# Fitting a minibinder to a fly dehydrogenase

A tyrosine stands out in this site, offering a hydrogen-bonding hydroxyl among leucines and isoleucines. It belongs to the target, a dehydrogenase from the fly group Schizophora, and the binder is a helical miniprotein of 63 residues.

Target sequence: MADQLKSKIAVVTGASSGIGAAVVKDLLKLHLVVIGLARRIERVAELKQQLSAEEQQRLHVMHCDVTNAANVAEVFKKITLNHGPVHVLVNNAGCLRMGQLCDMPAEQIEEVLHTNVMGLIHCTRHAFAAMKEAAEAANAQPSGHVILINSILGHKVPVIPGHVPSLNIYPATKYAVTAINEIYRQEFRALGTRIKVTSISPGLVDTELITEEQKKICHGIILQPEDVSRAVMFALTSPPHVSIYELTIKPAGDMI

Starting binder sequence: SRLLTIEETARELERKGSSPELAEELAEFFAANGIGLTAELFEDSSADEITEKVIEFIAAALI

Predicted structure:
């Protein structure tokens, strides 16, 4: 079960966000070697202060801009050289810019597309290559697990009554992730691998990105980063013959 | 601070400037998405200001 993951290499993108940090902690509890990738590595380094000495030794932090294909290639090459082949990839890096497609700066639209879609593809391409290379060296079928941190917005475009929409391209990028999940599953199977791919679609999550002023608004049930990480761990620890395709998780019911 | 019911939320939104129909739609939307409001949030804000704050919260919680 979880013992099959012991000492395997996991890469988590967006490791400085609340979901990413929670996933890093839970992977370390499962005895993986964890590489946390972030644009701003200071906050990932702060995570080390919450860990045991043994866990700290298994956590490595690297700067990575997932939108930069050359940076991603260099980072994954260093991971393989210094630690070993990637077995688990958690694509968590993402961004959102508020505005309207009709008139917001195109640069902001491109940033969201490049982070949420192309960044995921860049990281997955290199993780796949590492999984294949490791399998060839071992005369085995490629194996591993790719996790896509999606959103409920990968499955609907919300309407807020009386409000001008402001989420613009973000739901479109998450719809793309929904499709990419199926595309990678088909490709990984057709190419003769046992690599799994799973999409995790959370609702609203209480992360450190929420300001104190904003916290005054949410008094109901909201997901915690640990709730999302538990769904990731459920997928990762499933038996070899079980593939979890998609998990959607939301706060329970209409809470008043 | 007690959370308002859906009906109470709609009344507060209406009192602070929303039409009755929009206030009901917004209160139901907030509840369906797990967003609870207290009366204190309405003391110094219009319905539009409250709605904008909720939207900013939603955006922050999606990342």
């Amino acid at each position: 079960m979880a013992d099959q993951l012991k000492s395997k290499i996991a890469v988590v993108t967006g490791a400085s966000s609340g979901i990413g940090a929670a996933v890093v902690k839970d992977l370390l509890k499962l005895h993986l070697v964890v590489i946390g990738l972030a644009r701003r590595i200071e906050r990932v380094a702060e995570l080390k202060q919450q860990l045991s000495a043994e866990e700290q030794q298994r956590l490595h932090v690297m700067h990575c801009d997932v939108t930069n294909a050359a940076n991603v290639a260099e980072v994954f090459k260093k991971i393989t050289l210094n630690h070993g082949p990637v077995h688990v990839l958690v694509n968590n890096a993402g961004c959102l810019r508020m505005g309207q497609l009709c008139d917001m700066p195109a640069e902001q639209i491109e940033e969201v597309l490049h982070t949420n879609v192309m960044g995921l593809i860049h990281c997955t391409r290199h993780a796949f290559a590492a999984m294949k290379e490791a399998a060839e060296a071992a005369n085995a079928q490629p194996s591993g697990h790719v996790i896509l941190i999606n959103s409920i917005l990968g499955h609907k475009v919300p309407v807020i009554p009386g409000h001008v929409p402001s989420l613009n391209i973000y739901p479109a990028t998450k719809y793309a992730v929904t499709a990419i999940n199926e595309i990678y599953r088909q490709e990984f199977r057709a190419l003769g691998t046992r690599i799994k791919v799973t999409s995790i679609s959370p609702g609203l999550v209480d992360t450190e990105l929420i300001t104190e002023e904003q916290k005054k608004i949410c008094h109901g049930i909201i997901l915690q980063p640990e709730d999302v990480s538990r769904a990731v761990m459920f997928a990762l620890t499933s038996p070899p013959h079980v593939s979890i395709y998609e998990l959607t998780i939301k706060p329970a019911g209409d809470m008043i | 601070s007690r959370l308002l019911t859906i009906e109470e939320t709609a009344r507060e939104l209406e009192r602070k400037g929303s039409s009755p129909e929009l206030a009901e739609e917004l209160a139901e939307f907030f509840a369906a998405n797990g967003i609870g409001l207290t009366a204190e949030l309405f003391e110094d804000s219009s319905a539009d200001e409250i709605t904008e704050k909720v939207i900013e919260f939603i955006a922050a919680a999606l990342i």

All structures here are computer models, and every binding effect is predicted from them rather than measured. Each variant is made from the incumbent, the best design so far, and compared with it. Mutations always refer to the binder.

## The loop after helix 2

Does p.Gly36Tyr gain or lose affinity relative to the starting design?

Result: It is predicted to gain affinity. Gly36 only grazes the target from Ile217 to Gly220, whereas tyrosine packs against Ile256, the target's terminal residue. Binder Gly34 also gains a backbone hydrogen bond with target Ile221. The ring probably supplies nonpolar surface that glycine cannot, and it is carried forward.

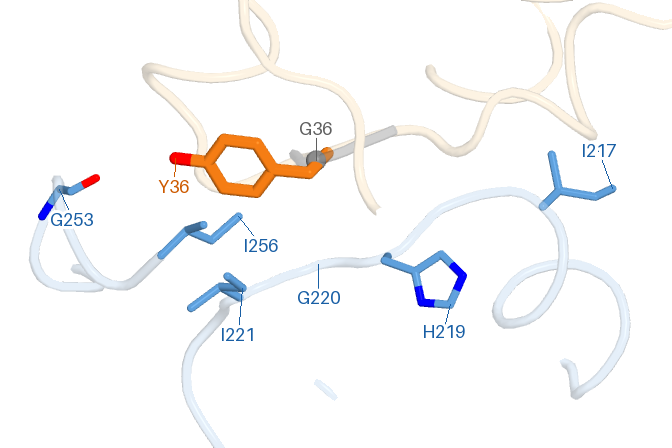
Position 36 in p.Gly36Tyr, with the old residue gray, the new one orange and target residues, including His219, Ile221 and Ile256, blue. Each close-up shows one of several predicted models, with close polar atoms joined by dashes; a bond that most other predictions lack is treated as absent in the text.

## Helix 2 and the target's Pro161 loop

Is p.Glu25Tyr harmful or helpful?

Result: Harmful, the model suggests. Both side chains rest on target Pro161, but with tyrosine, binder Leu26 and Phe29 lose that proline and Leu3 loses target Ile256. Aromatic rings often suit proline, yet in this variant the ring finds no new partner to offset those losses. Glu25 stays.

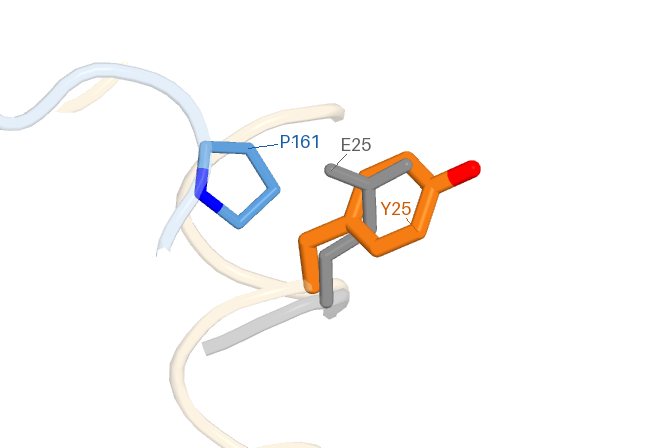
The p.Glu25Tyr mutation beside target Pro161.

Is p.Leu22Met an upgrade?

Result: No, a predicted downgrade. Leucine packs on target Pro161, and methionine touches Gly162 as well. The contacts do not explain the setback, though a flexible side chain may cost more to hold still. Leu22 stays.

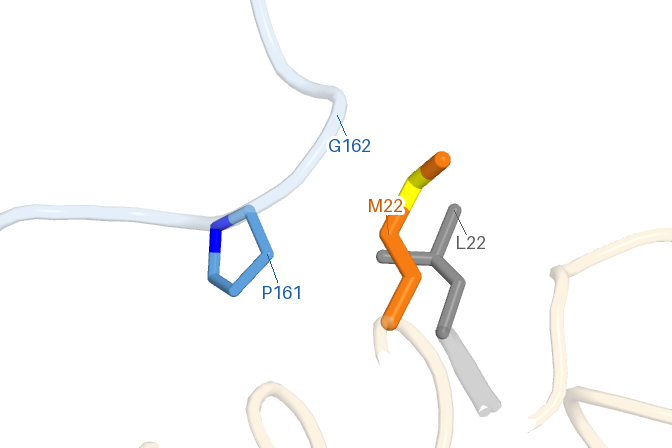
The p.Leu22Met mutation with target Pro161 and Gly162.

Does p.Leu22Ile gain or lose affinity against the incumbent?

Result: It gains, by prediction. Isoleucine reaches Pro161 and Gly162 just as methionine does, so the extra contact cannot be the whole reason. Elsewhere, binder Ala31 forms a backbone hydrogen bond with target Asp254, and Tyr36 bonds to the backbones of Asp254 and Met255, although Leu62 stops packing on target Tyr170. The stiffer, branched side chain may seat the binder better. Ile22 joins the incumbent.

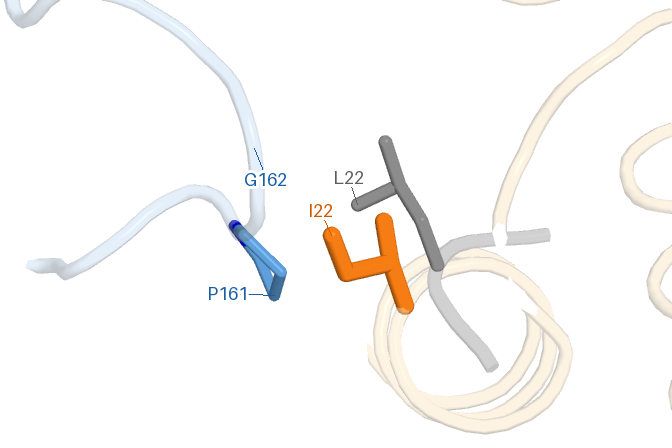
The p.Leu22Ile mutation with target Pro161 and Gly162.

## Helix 4 and the binder's two ends

Is p.Ala59Leu harmful or helpful?

Result: Very harmful, in the model. Ala59, on helix 4, packs against target Met98, and leucine adds Leu167. Binder Tyr36 picks up target Gly253, but Ile22 loses Gly162, and the backbone bonds of Ala31 and Gly34 disappear. Such distant losses suggest that the added bulk shifts the whole binder. Ala59 stays.

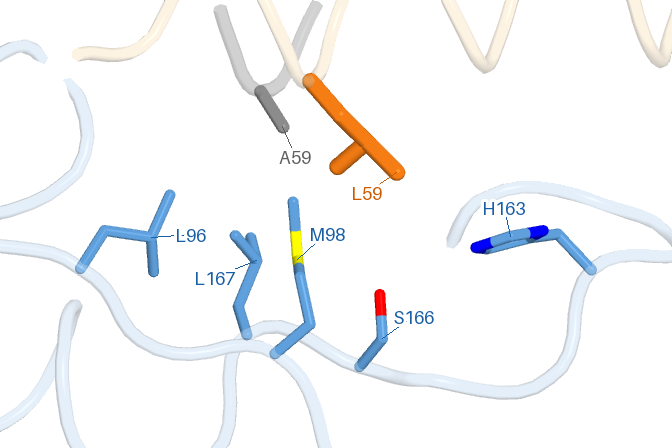
The p.Ala59Leu mutation among target Leu96, Met98 and Leu167.

Is p.Leu3Met an upgrade?

Result: No, it is computed to be a downgrade. In the binder's opening loop, Leu3 touches both target His219 and Ile256. Methionine keeps only His219, and binder Val54 loses target Cys218. Leucine's shape seems better suited to this spot, and it remains.

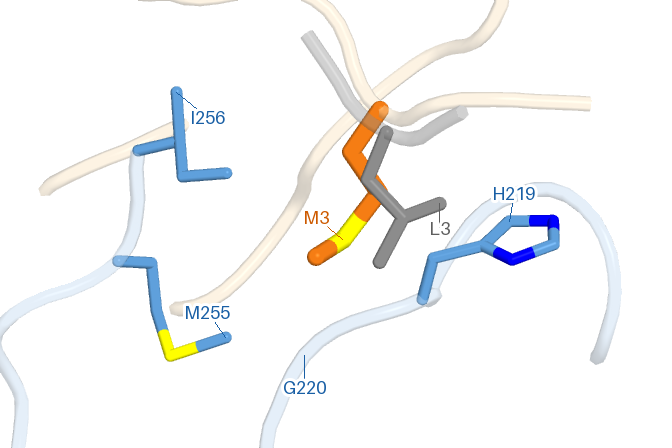
The p.Leu3Met mutation near target His219 and Ile256.

Does p.Glu25Tyr + p.Ile58Met + p.Ile63Val gain or lose affinity?

Result: The prediction is a gain. Tyr25 packs on target Pro161 and this time also hydrogen-bonds to the backbone of Val159. Met58 packs on Leu204, as isoleucine does. At the binder's tip, Val63 trades Leu96 and Leu209 for Ile19 and Val205, and its backbone bonds to Tyr170.

Binder Phe29, Asn33 and Asp48 gain target Pro158, Leu204 and His163 respectively, while Ile22 loses Gly162 and Leu26 loses Pro161. No single mutation can take the credit, and Tyr25 fared worse alone in an earlier incumbent. All three are carried forward.

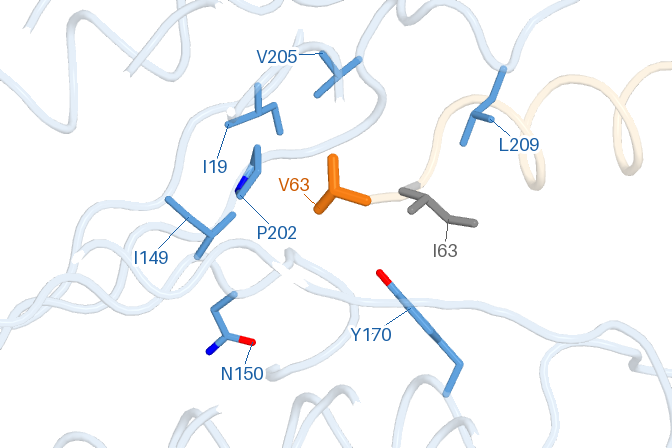
The p.Ile63Val mutation with target residues including Ile19, Tyr170, Val205 and Leu209.

Is p.Leu3Ile harmful or helpful?

Result: Apparently harmful to predicted binding. Isoleucine keeps both of leucine's target partners, His219 and Ile256, but binder Leu37 loses Cys218 and Asp48 loses His163. Moving the branch closer to the backbone may disturb the binder's fit even with the local contacts intact. Leu3 stays.

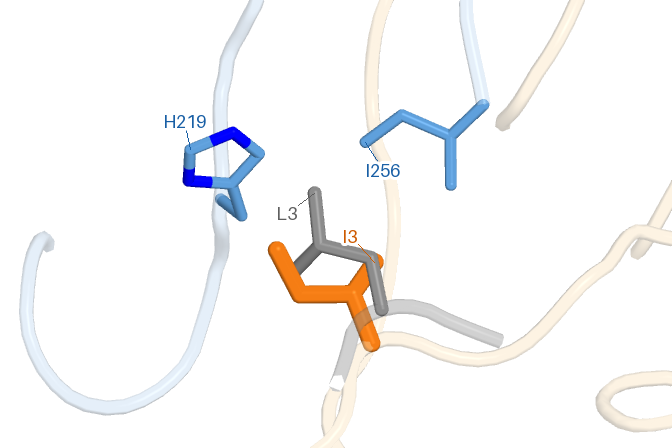
The p.Leu3Ile mutation with target His219 and Ile256.

## Helices 3 and 4, from target His163 to Ile217

Is p.Ala39Glu + p.Asp48Gln + p.Glu52Gln an upgrade?

Result: No, a modelled downgrade. Position 39, on helix 3, has no steady target contact either way. On helix 4, Gln48 still packs on target His163 and adds a hydrogen bond to it through the backbone, while Gln52 keeps the packing but loses glutamate's hydrogen bond. Binder Tyr25 gains target Val159. Removing both acids beside the histidine may hurt, but the mutations cannot be separated here, and none is kept.

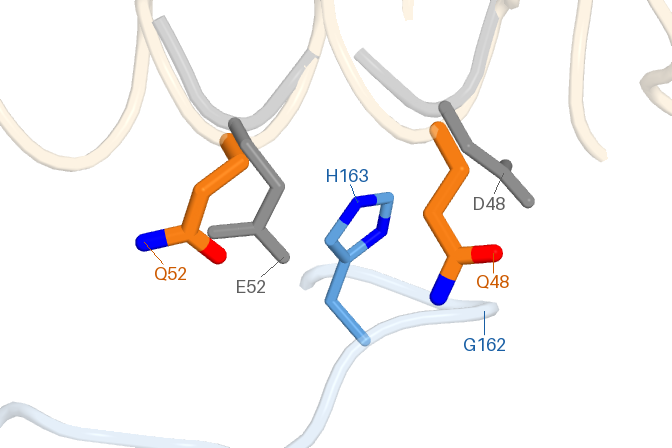
The p.Asp48Gln and p.Glu52Gln mutations near target Gly162 and His163.

Does p.Ala61Val gain or lose affinity?

Result: It is predicted to lose a great deal. Ala61 nestles against target Leu204 and Ile210, with its backbone hydrogen-bonded to that of Val205. With valine, the model cannot place the binder reliably. So close an approach probably leaves no room for a branched side chain, and Ala61 stays.

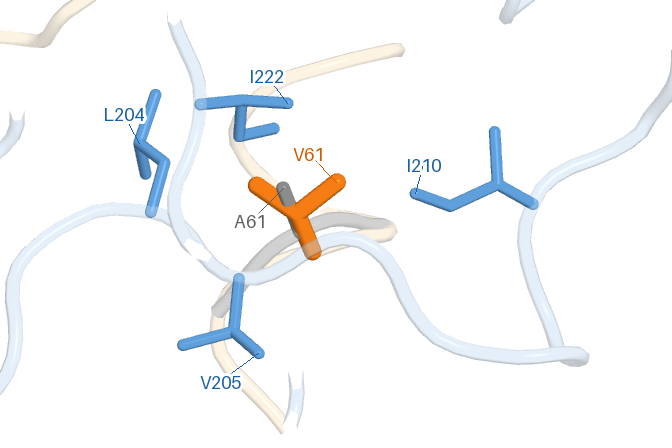
The p.Ala61Val mutation among target Leu204, Val205, Ile210 and Ile222.

Is p.Thr51Asp harmful or helpful?

Result: Severely harmful, by prediction. Thr51 packs on target His163, but aspartate yields no trustworthy complex, so its contacts are unknown. It may be costly to replace threonine's methyl-bearing side chain with a charge between binder Asp48 and Glu52. Thr51 stays.

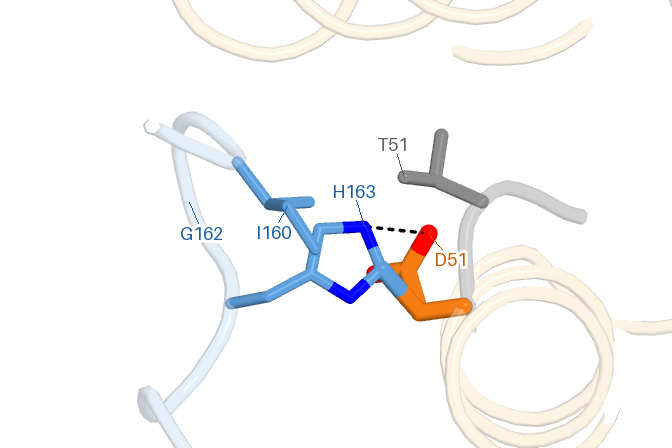
The p.Thr51Asp mutation near target Ile160, Gly162 and His163.

Is p.Leu41Val an upgrade?

Result: Yes, a predicted upgrade. Both side chains pack from helix 3 onto target Ile217, so the contacts give no clear reason. The shorter valine may simply fit more comfortably while staying nonpolar. Val41 enters the incumbent.

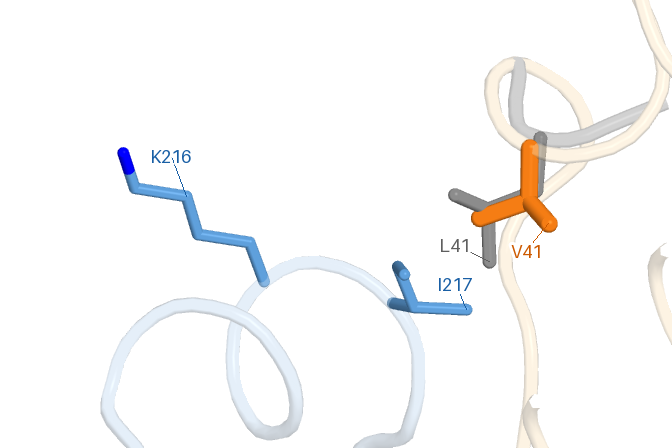
The p.Leu41Val mutation beside target Lys216 and Ile217.

## The edges of the interface

Does p.Leu3Phe + p.Leu37Ile + p.Asp48Ser gain or lose affinity?

Result: It loses heavily in the model. Phe3 keeps target His219 but drops Ile256. Ile37 gives up Cys218 and merely brushes Ile217, and Ser48 only skims Gly162 and His163 where aspartate packs on the histidine. Binder Leu26 regains target Pro161, but Ile6 loses Asp254, Asn33 loses Leu204 and Tyr36 stops packing on Met255. Contact thins at every mutated position, so the blame cannot be assigned to one. The incumbent stands.

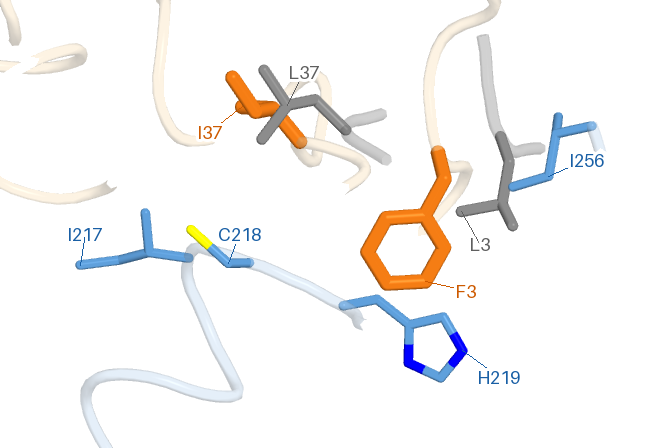
The p.Leu3Phe and p.Leu37Ile mutations with target Ile217, Cys218, His219 and Ile256.

Is p.Glu52Gln on its own harmful or helpful?

Result: Neither, as far as the prediction shows. Glutamate packs on and hydrogen-bonds to target His163, whereas glutamine makes only glancing contact with it and Met98. Binder Glu56 gains Met98. The bond appears dispensable, which hints that the earlier setback involving Gln52 owed something to its companion mutations. Glu52 stays.

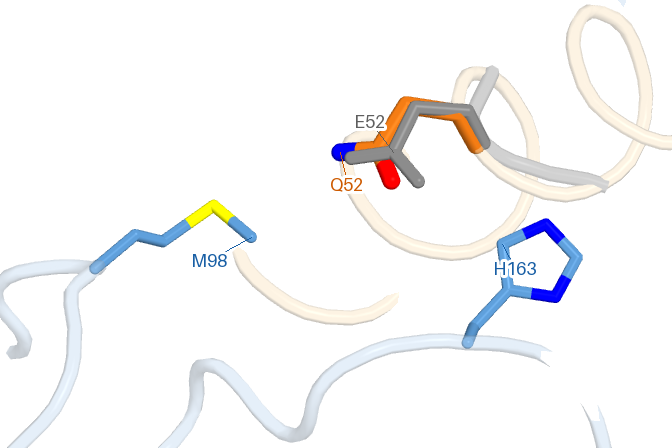
The p.Glu52Gln mutation near target Met98 and His163.

Is p.Leu4Val an upgrade?

Result: No, a large predicted downgrade. Leu4, in the opening loop, just grazes target Ile256, and valine has no lasting target contact. Binder Thr38 gains hydrogen bonds to the backbones of target Lys216 and Ile217, but Leu37 loses Cys218 and Asp48 loses His163. So faint a local contact hardly explains the drop, and leucine may instead support the binder's own shape. Leu4 stays.

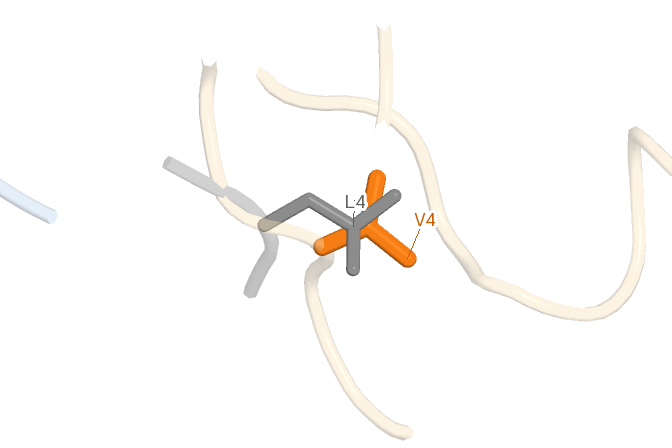
The p.Leu4Val mutation, with no target residue close enough to be drawn.

## The assembled interface

The best design overall carries p.Leu22Ile + p.Glu25Tyr + p.Gly36Tyr + p.Leu41Val + p.Ile58Met + p.Ile63Val. It is predicted to bind far better than the starting design, and its interface is modelled with confidence.

Final binder sequence: SRLLTIEETARELERKGSSPEIAEYLAEFFAANGIYLTAEVFEDSSADEITEKVIEFMAAALV

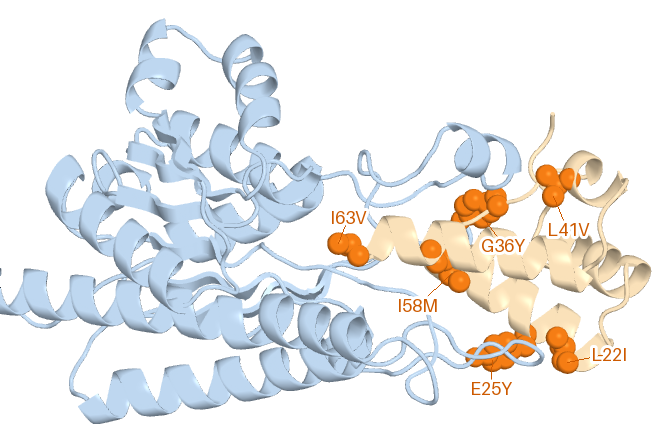
The whole final complex, with the target pale blue, the binder pale orange and side chains that differ from the start as orange spheres.

## What the target wants

The predictions favor a largely nonpolar end to helix 4. Binder Phe57 meets target Ile210, Gln214, Cys218 and Ile222, and Met58 covers Leu204. Leu62 lies among Leu96, Leu153, Leu167 and Leu204, with its backbone bonded to Tyr170, while Val63 sits against Cys95, Leu96 and Leu209 in the final model. Between these larger residues, positions 59 and 61 do best with alanine's small side chain.

Around that core, the models favor binder Tyr36, which packs on target Ile221, Met255 and Ile256 and hydrogen-bonds to the nearby backbone. They prefer isoleucine at 22 against Pro161, valine at 41 against Ile217, and threonine at 51 against His163. Tyr25 is supported only in combination with Met58 and Val63, and position 52 accepts either glutamate or glutamine.

The predictions argue against added bulk at 59 or 61, aspartate at 51, methionine at 22, and the tested replacements for Leu3 and Leu4. A new local contact is no guarantee of improvement, since several mutations that add one also loosen the modelled interface elsewhere.